Substitutions in a minibinder against ribosomal protein bL21

The target was the bacterial large ribosomal subunit protein bL21.

Target sequence: MYAVVETGGKQYRVQEGDSLVVERLDAPADGEVALERVLLVADGETCKVGTPVVDGARVVARVEKHLRGPKVTVFTYKAKKNQHRKLGHRQELTRLRIEKIEG

Starting binder sequence: GLRAKKRAARRAIRRLARKGEVLRAAMLPAMTREGLVLTVLVAVREPENRPGEVNLYLFVFKPDGSSQIEHFPVAEAEASRFVDVLERAGQ

Folding the sequences together gives this model.
């Protein structure tokens, strides 16, 4: 059984027990969240496709931790010999444990 | 509008046909609170697939003119079931 969920403008294929890193969610560590924008569900021979979401479907996950992504260094290609300084940016993320697919 | 989204979907399917064999395709419009959405599924057999597997592409064309695309390998029978579901919903 798996589902495709949408969160933070991105899509993820998930199964129960998966670890998933997504855009930062507003929930405490060790807290429960529901991902309600489910685009597809496959359960054995049963398939559901959302239009665009599958009504009544959701993915229950637990927040394992919040983290920041690696620093991203930005250069302009033409400025390499005129040296523009590197800029650090780190994306806010949340790591989830997928506990249950309902739907 | 819907015609523009369908044109974009047809272009996307033609691009996939250059990468592999398009086995099945279906699209379904739906009106949401945010406006019209077009959901598209395309099953494509590509050279990199394992025997019995195909790539299932999911396109979501959104009201704001943006689109989202995801694809993943699945068993060919499973891809067919997903496309059947979308086709049946549009009848």
């Amino acid at each position: 059984m798996y589902a495709v969920v949408e969160t933070g403008g991105k899509q993820y294929r998930v199964q129960e027990g998966d670890s998933l890193v997504v855009e930062r969610l507003d929930a405490p560590a060790d807290g429960e969240v529901a991902l309600e924008r489910v685009l597809l569900v496959a359960d054995g021979e049963t398939c559901k496709v959302g239009t665009p979401v599958v009504d009544g479907a959701r993915v229950v996950a637990r927040v394992e931790k919040h983290l920041r992504g690696p620093k991203v260094t930005v250069f302009t290609y033409k400025a390499k010999k005129n040296q523009h300084r590197k800029l650090g940016h780190r994306q806010e993320l949340t790591r989830l444990r997928i506990e249950k697919i309902e739907g | 509008g819907l015609r523009a989204k369908k044109r974009a979907a047809r272009r996307a399917i033609r691009r996939l046909a250059r990468k592999g064999e398009v086995l099945r395709a279906a699209m379904l419009p739906a009106m949401t609170r945010e406006g019209l959405v077009l959901t598209v599924l395309v099953a494509v057999r590509e050279p990199e697939n394992r025997p019995g597997e195909v790539n299932l592409y999911l396109f979501v064309f959104k009201p704001d003119g943006s689109s989202q695309i995801e694809h993943f390998p699945v068993a060919e029978a499973e891809a067919s079931r997903f496309v059947d579901v979308l086709e049946r919903a549009g009848q």

All structures and binding outcomes described here were computed, and none was measured.

The first mutant carried Q68S, and its predicted effect was large and positive. On binder strand 4, Q68 had hydrogen-bonded to target E6 and the backbone of G9. Serine kept the E6 bond and settled against target Q11, bonding through both side chain and backbone. Binder L58 also engaged Q11, while binder P73 lost a backbone bond to target R13. The shorter side chain probably let the strands fit more closely around Q11. This mutant became the running best.

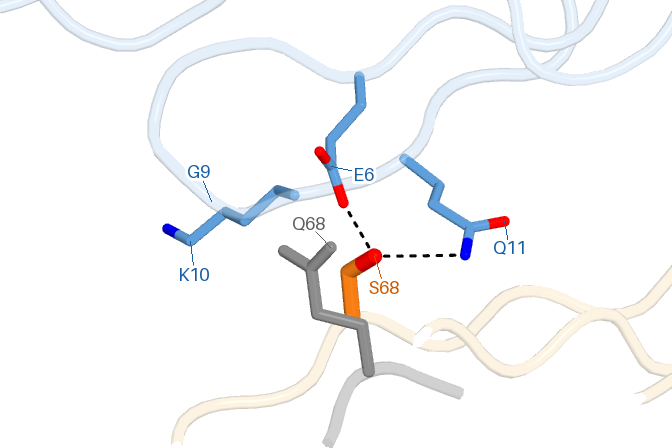
Q68S beside target E6, G9, K10 and Q11, with the old side chain gray, the new one orange and target residues blue. Dashes in these pictures mark polar contacts in a single prediction; the text goes by what most predictions agree on, which may be fewer bonds.

V60N, on strand 3, was expected to give a much weaker binder and was dropped. Valine had lightly brushed target E6, Q11, L39 and P52, whereas asparagine grazed only P52. Binder L58 lost its hold on target Q11, and binder S68 its bond to E6. A polar amide may be poorly accommodated beside the nonpolar L39 and P52, unsettling the neighboring contacts.

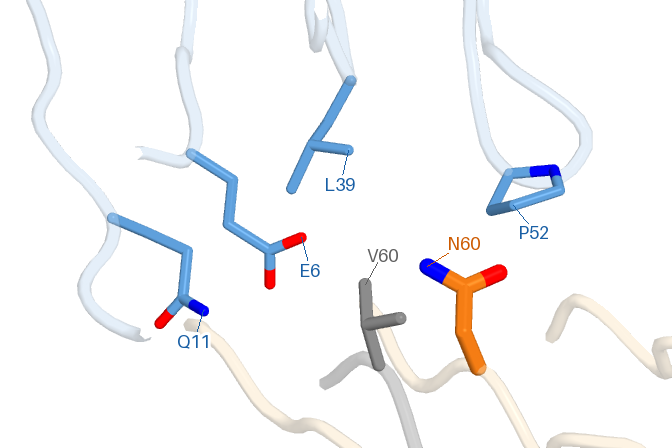
V60N with target E6, Q11, L39 and P52.

For V37Y, on strand 2, the predicted effect was positive. Both residues rested against target P52. Elsewhere, binder L58 gained contact with target V4, and binder T32 lost contact with P52. Aromatic rings often stack well on proline, which may explain the advantage over valine. Y37 joined the running best.

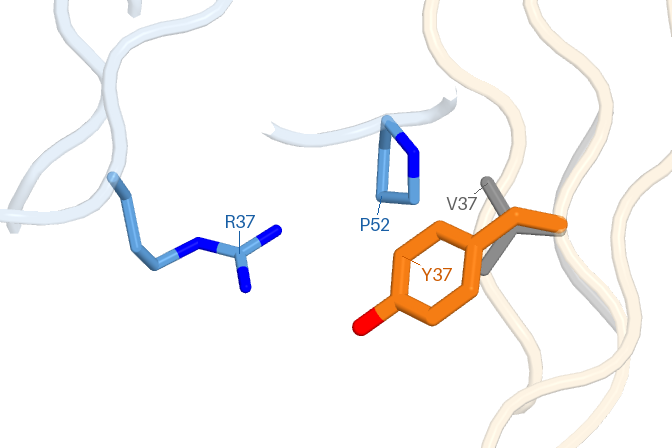
V37Y with target R37 and P52.

The loop substitution E34D made no appreciable difference to predicted binding and was not kept. Glutamate had only just reached target R37, and the shorter aspartate found no lasting partner. There was apparently little interaction to lose in this design.

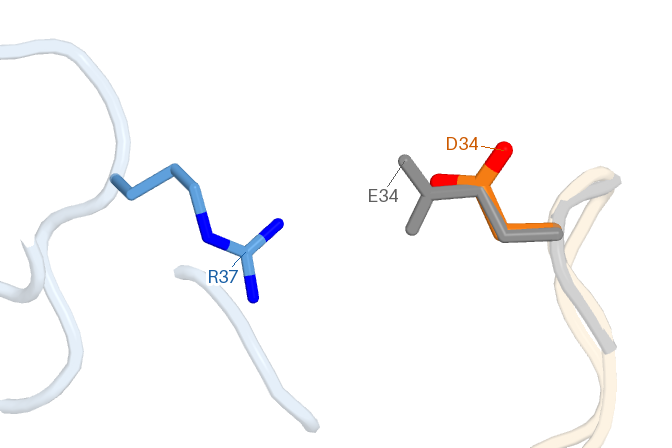
E34D with target R37.

The mutant L28A+I69D was expected to be a stronger binder and became the running best. On strand 1, alanine retained only a trace of the contact that L28 had made with target T51. On strand 4, position 69 skimmed target Q11 both before and after. These contacts do not explain the gain, and neither substitution was tried alone.

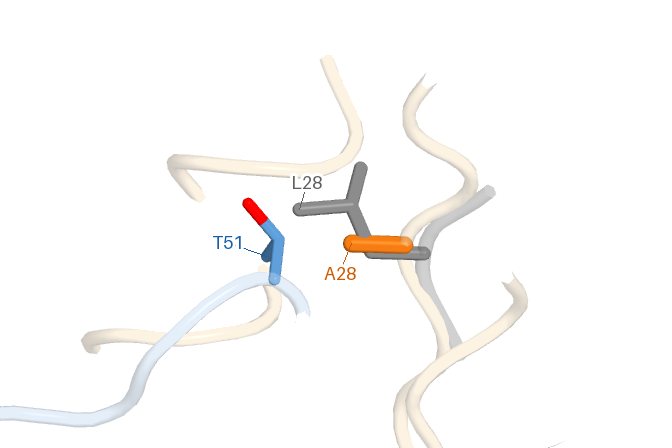
L28A with target T51.

With F72W, on strand 4, the predicted effect was neutral. Tryptophan covered target Y2, V4 and R13 as phenylalanine had, adding a hydrogen bond to Y2 and contact with target L40. However, binder L58 lost its own contact with L40, so the larger ring may have mostly redistributed the packing. F72 stayed.

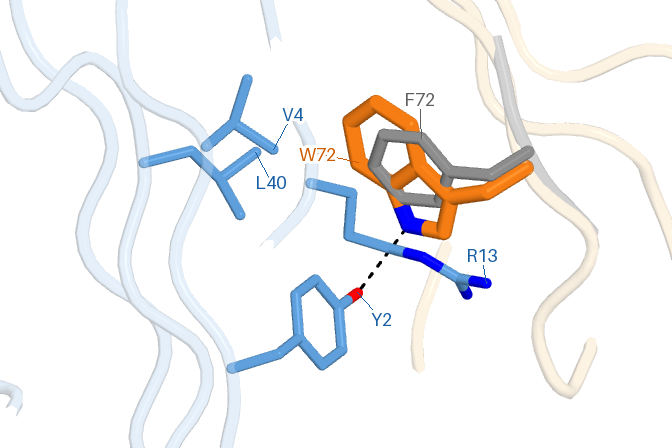
F72W with target Y2, V4, R13 and L40.

R81K, on helix 2, left predicted binding about the same. Arginine had hydrogen-bonded to the backbone of target E45, while lysine formed a salt bridge with its side chain. Both touched target C47, although binder V85 lost that contact in the mutant. One polar interaction seems to have replaced another, and the running best kept R81.

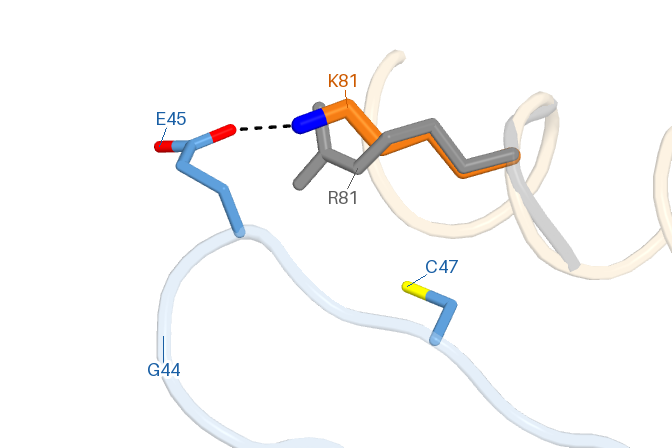
R81K with target G44, E45 and C47.

The mutant F82L, also on helix 2, was expected to be neither stronger nor weaker and was set aside. Phenylalanine had spanned target L40, V41, A42, C47 and V49, and leucine still reached L40, C47 and V49. Binder R81 moved its hydrogen bond from the backbone of target E45 to that of G44 and left C47. A smaller hydrophobic side chain appeared sufficient for this nonpolar patch.

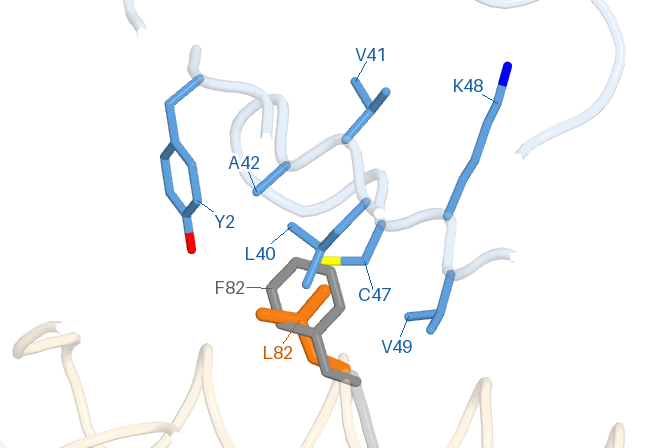
F82L with target L40, V41, A42, C47 and V49.

The predicted effect of F72L+A89F was negative, so neither substitution was carried forward. L72 kept target Y2 and R13 but no longer reached V4. On helix 2, F89 leaned on target T51, which alanine had scarcely met. Binder F82 gained target K48, and binder V85 lost C47. Either thinner packing at position 72 or a helix nudged by the bulky F89 could have been responsible.

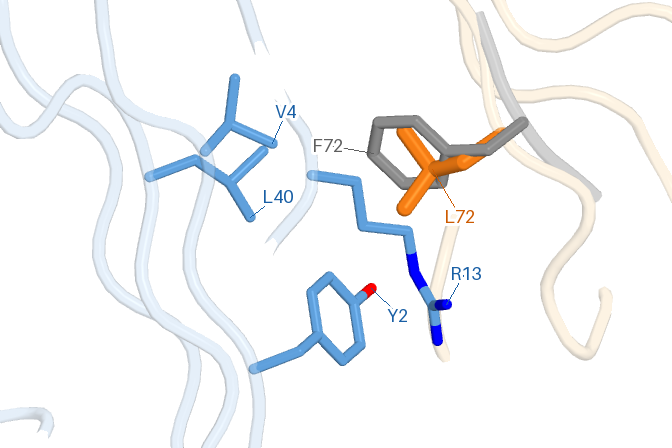
F72L with target Y2, V4, R13 and L40.

V60L had little predicted effect, and valine was retained. Leucine preserved the contact that V60 now made with target P52 and added L39, while binder L58 lost its packing against target V4 and Q11. Taken with V60N, this suggests that nonpolar character matters more at position 60 than exact size.

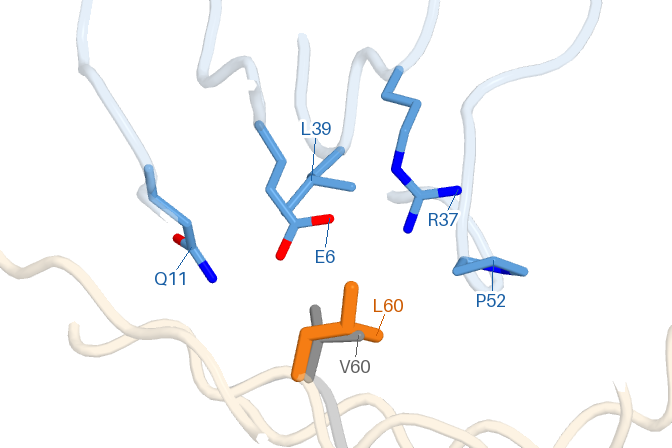
V60L with target E6, Q11, R37, L39 and P52.

L58R+E70M was expected to be a far weaker binder and was discarded. On strand 3, L58 had contacted target V4, Q11, L39 and L40. Arginine kept the two leucines and bonded to the backbone of target P52. On strand 4, methionine stayed against Q11 and added V4. Both positions lost their backbone hydrogen bonds to Q11, and binder S68 lost its bond to E6 and its packing with Q11. Placing a charge against a hydrophobic surface is a plausible cause, though E70M may have contributed.

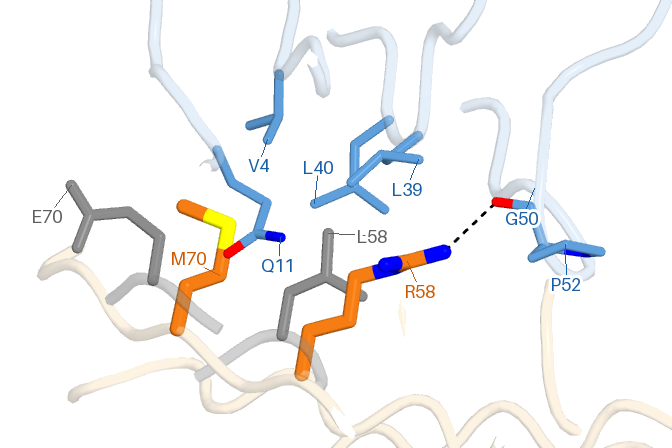
L58R+E70M with target V4, Q11, L39, L40, G50 and P52.

For K62R, on strand 3, predicted binding was essentially unchanged. Arginine maintained the salt bridge to target E6 and added a bond to the backbone of G9. Binder V60 gained target L39, but binder E70 lost its backbone bond to Q11. These changes may have offset one another, and K62 remained.

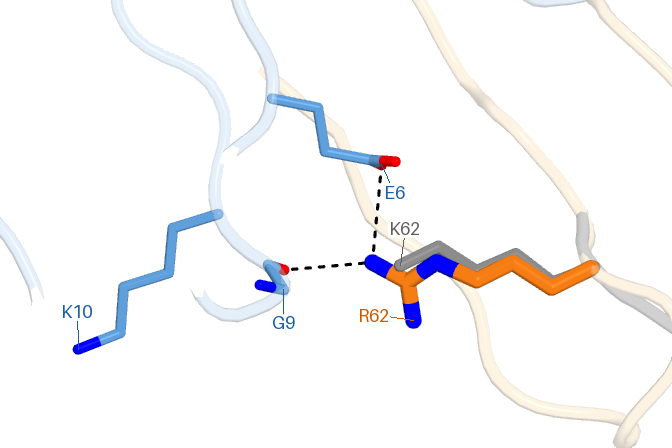
K62R with target E6, G9 and K10.

F59Y, on the same strand, was predicted to be neutral and was not adopted. Phenylalanine had only a glancing contact with target Q11, and tyrosine made no persistent contact, so this side chain probably contributes little to the interface.

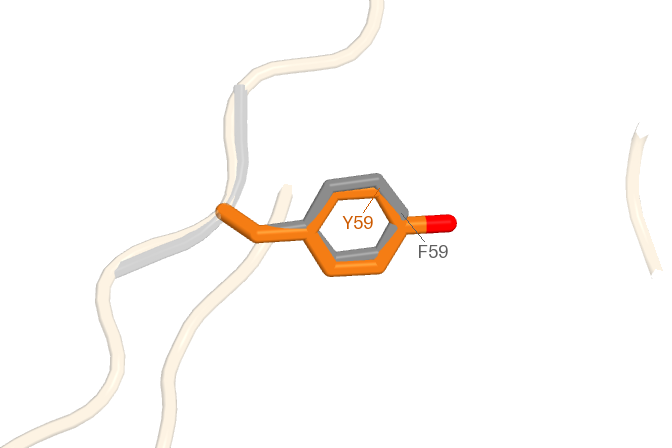
F59Y, with no target residue near enough to be drawn.

The mutant K62A was expected to bind about as well as the running best, which it did not replace. Alanine gave up the salt bridge to target E6. As with K62R, binder V60 gained target L39 and binder E70 lost its backbone bond to Q11. Since lysine, arginine and alanine fared alike, the salt bridge appears dispensable.

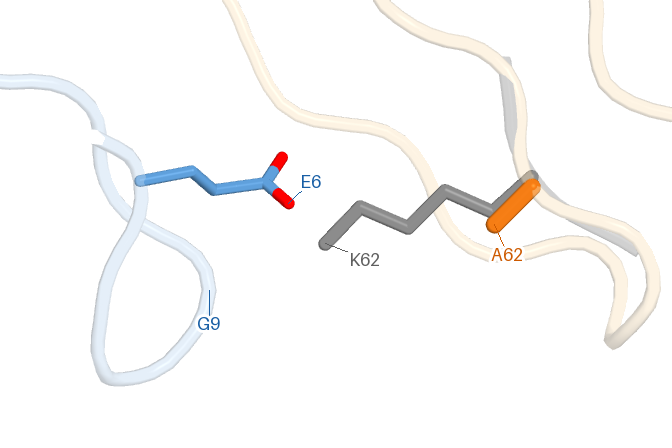
K62A with target E6 and G9.

The predicted effect of Y37F was negligible, and Y37 was kept. Phenylalanine lay against target P52 just as tyrosine had. The earlier benefit of V37Y therefore probably came from the ring, with little help from the hydroxyl.

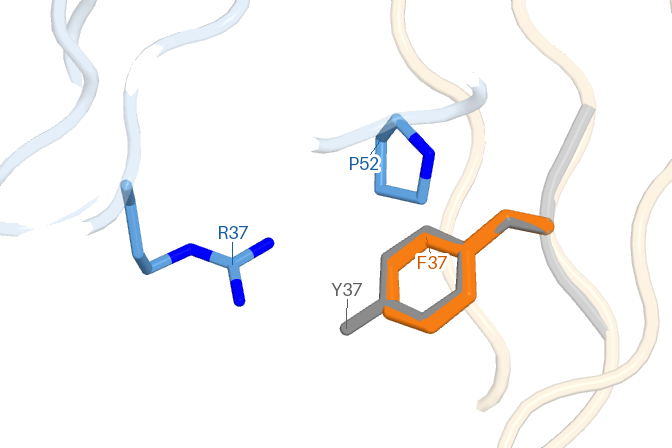
Y37F with target R37 and P52.

L58K+F82L had a negative predicted effect and was rejected. Lysine held only target L39, losing V4, Q11 and L40, and binder E70 lost its backbone bond to Q11. Binder L82 and R81 behaved as in the single F82L mutant. Because that mutant was neutral, L58K is the likelier cause, which again suggests that a charge suits this site poorly.

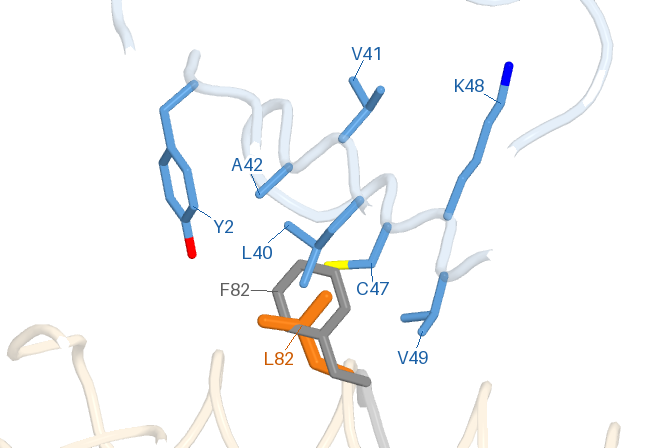
F82L, from L58K+F82L, with target L40, V41, A42, C47 and V49.

The best design overall was L28A+V37Y+Q68S+I69D. It was expected to be a much stronger binder than the starting design, and its interface was predicted with confidence.

Final binder sequence: GLRAKKRAARRAIRRLARKGEVLRAAMAPAMTREGLYLTVLVAVREPENRPGEVNLYLFVFKPDGSSSDEHFPVAEAEASRFVDVLERAGQ

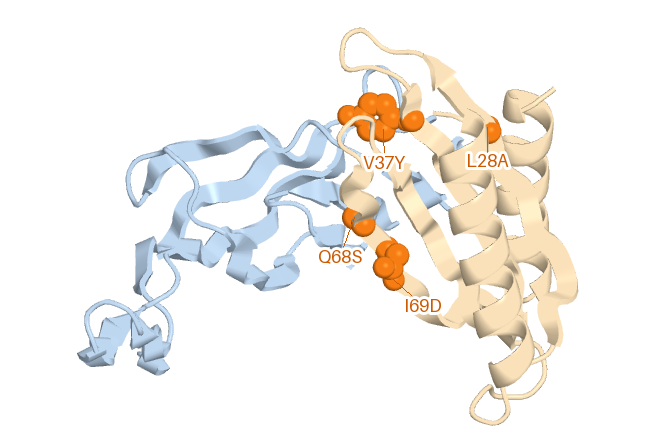
The final complex, with the target pale blue, the binder pale orange and the side chains that differ from the start as orange spheres.

Against bL21, the predictions favor a binder that combines hydrophobic packing with hydrogen bonds around target Q11. The polar side is served by a small serine at binder position 68, bonded to target E6 and Q11, and by backbone bonds to Q11 from positions 58 and 70. For packing, they favor leucine at 58 against target V4, L39 and L40, with valine or leucine at 60 and an aromatic ring at 37 against target P52. Phenylalanine or tryptophan at 72 suits target Y2, V4 and R13, and phenylalanine or leucine at 82 suits target L40, C47 and V49. A28 and D69 are favored as a pair, for reasons that remain unclear.

Binder positions 34, 59, 62 and 81 tolerated the substitutions tried. The predictions argue against asparagine at 60, the F72L+A89F combination and, on the evidence of double mutants, a positive charge at 58.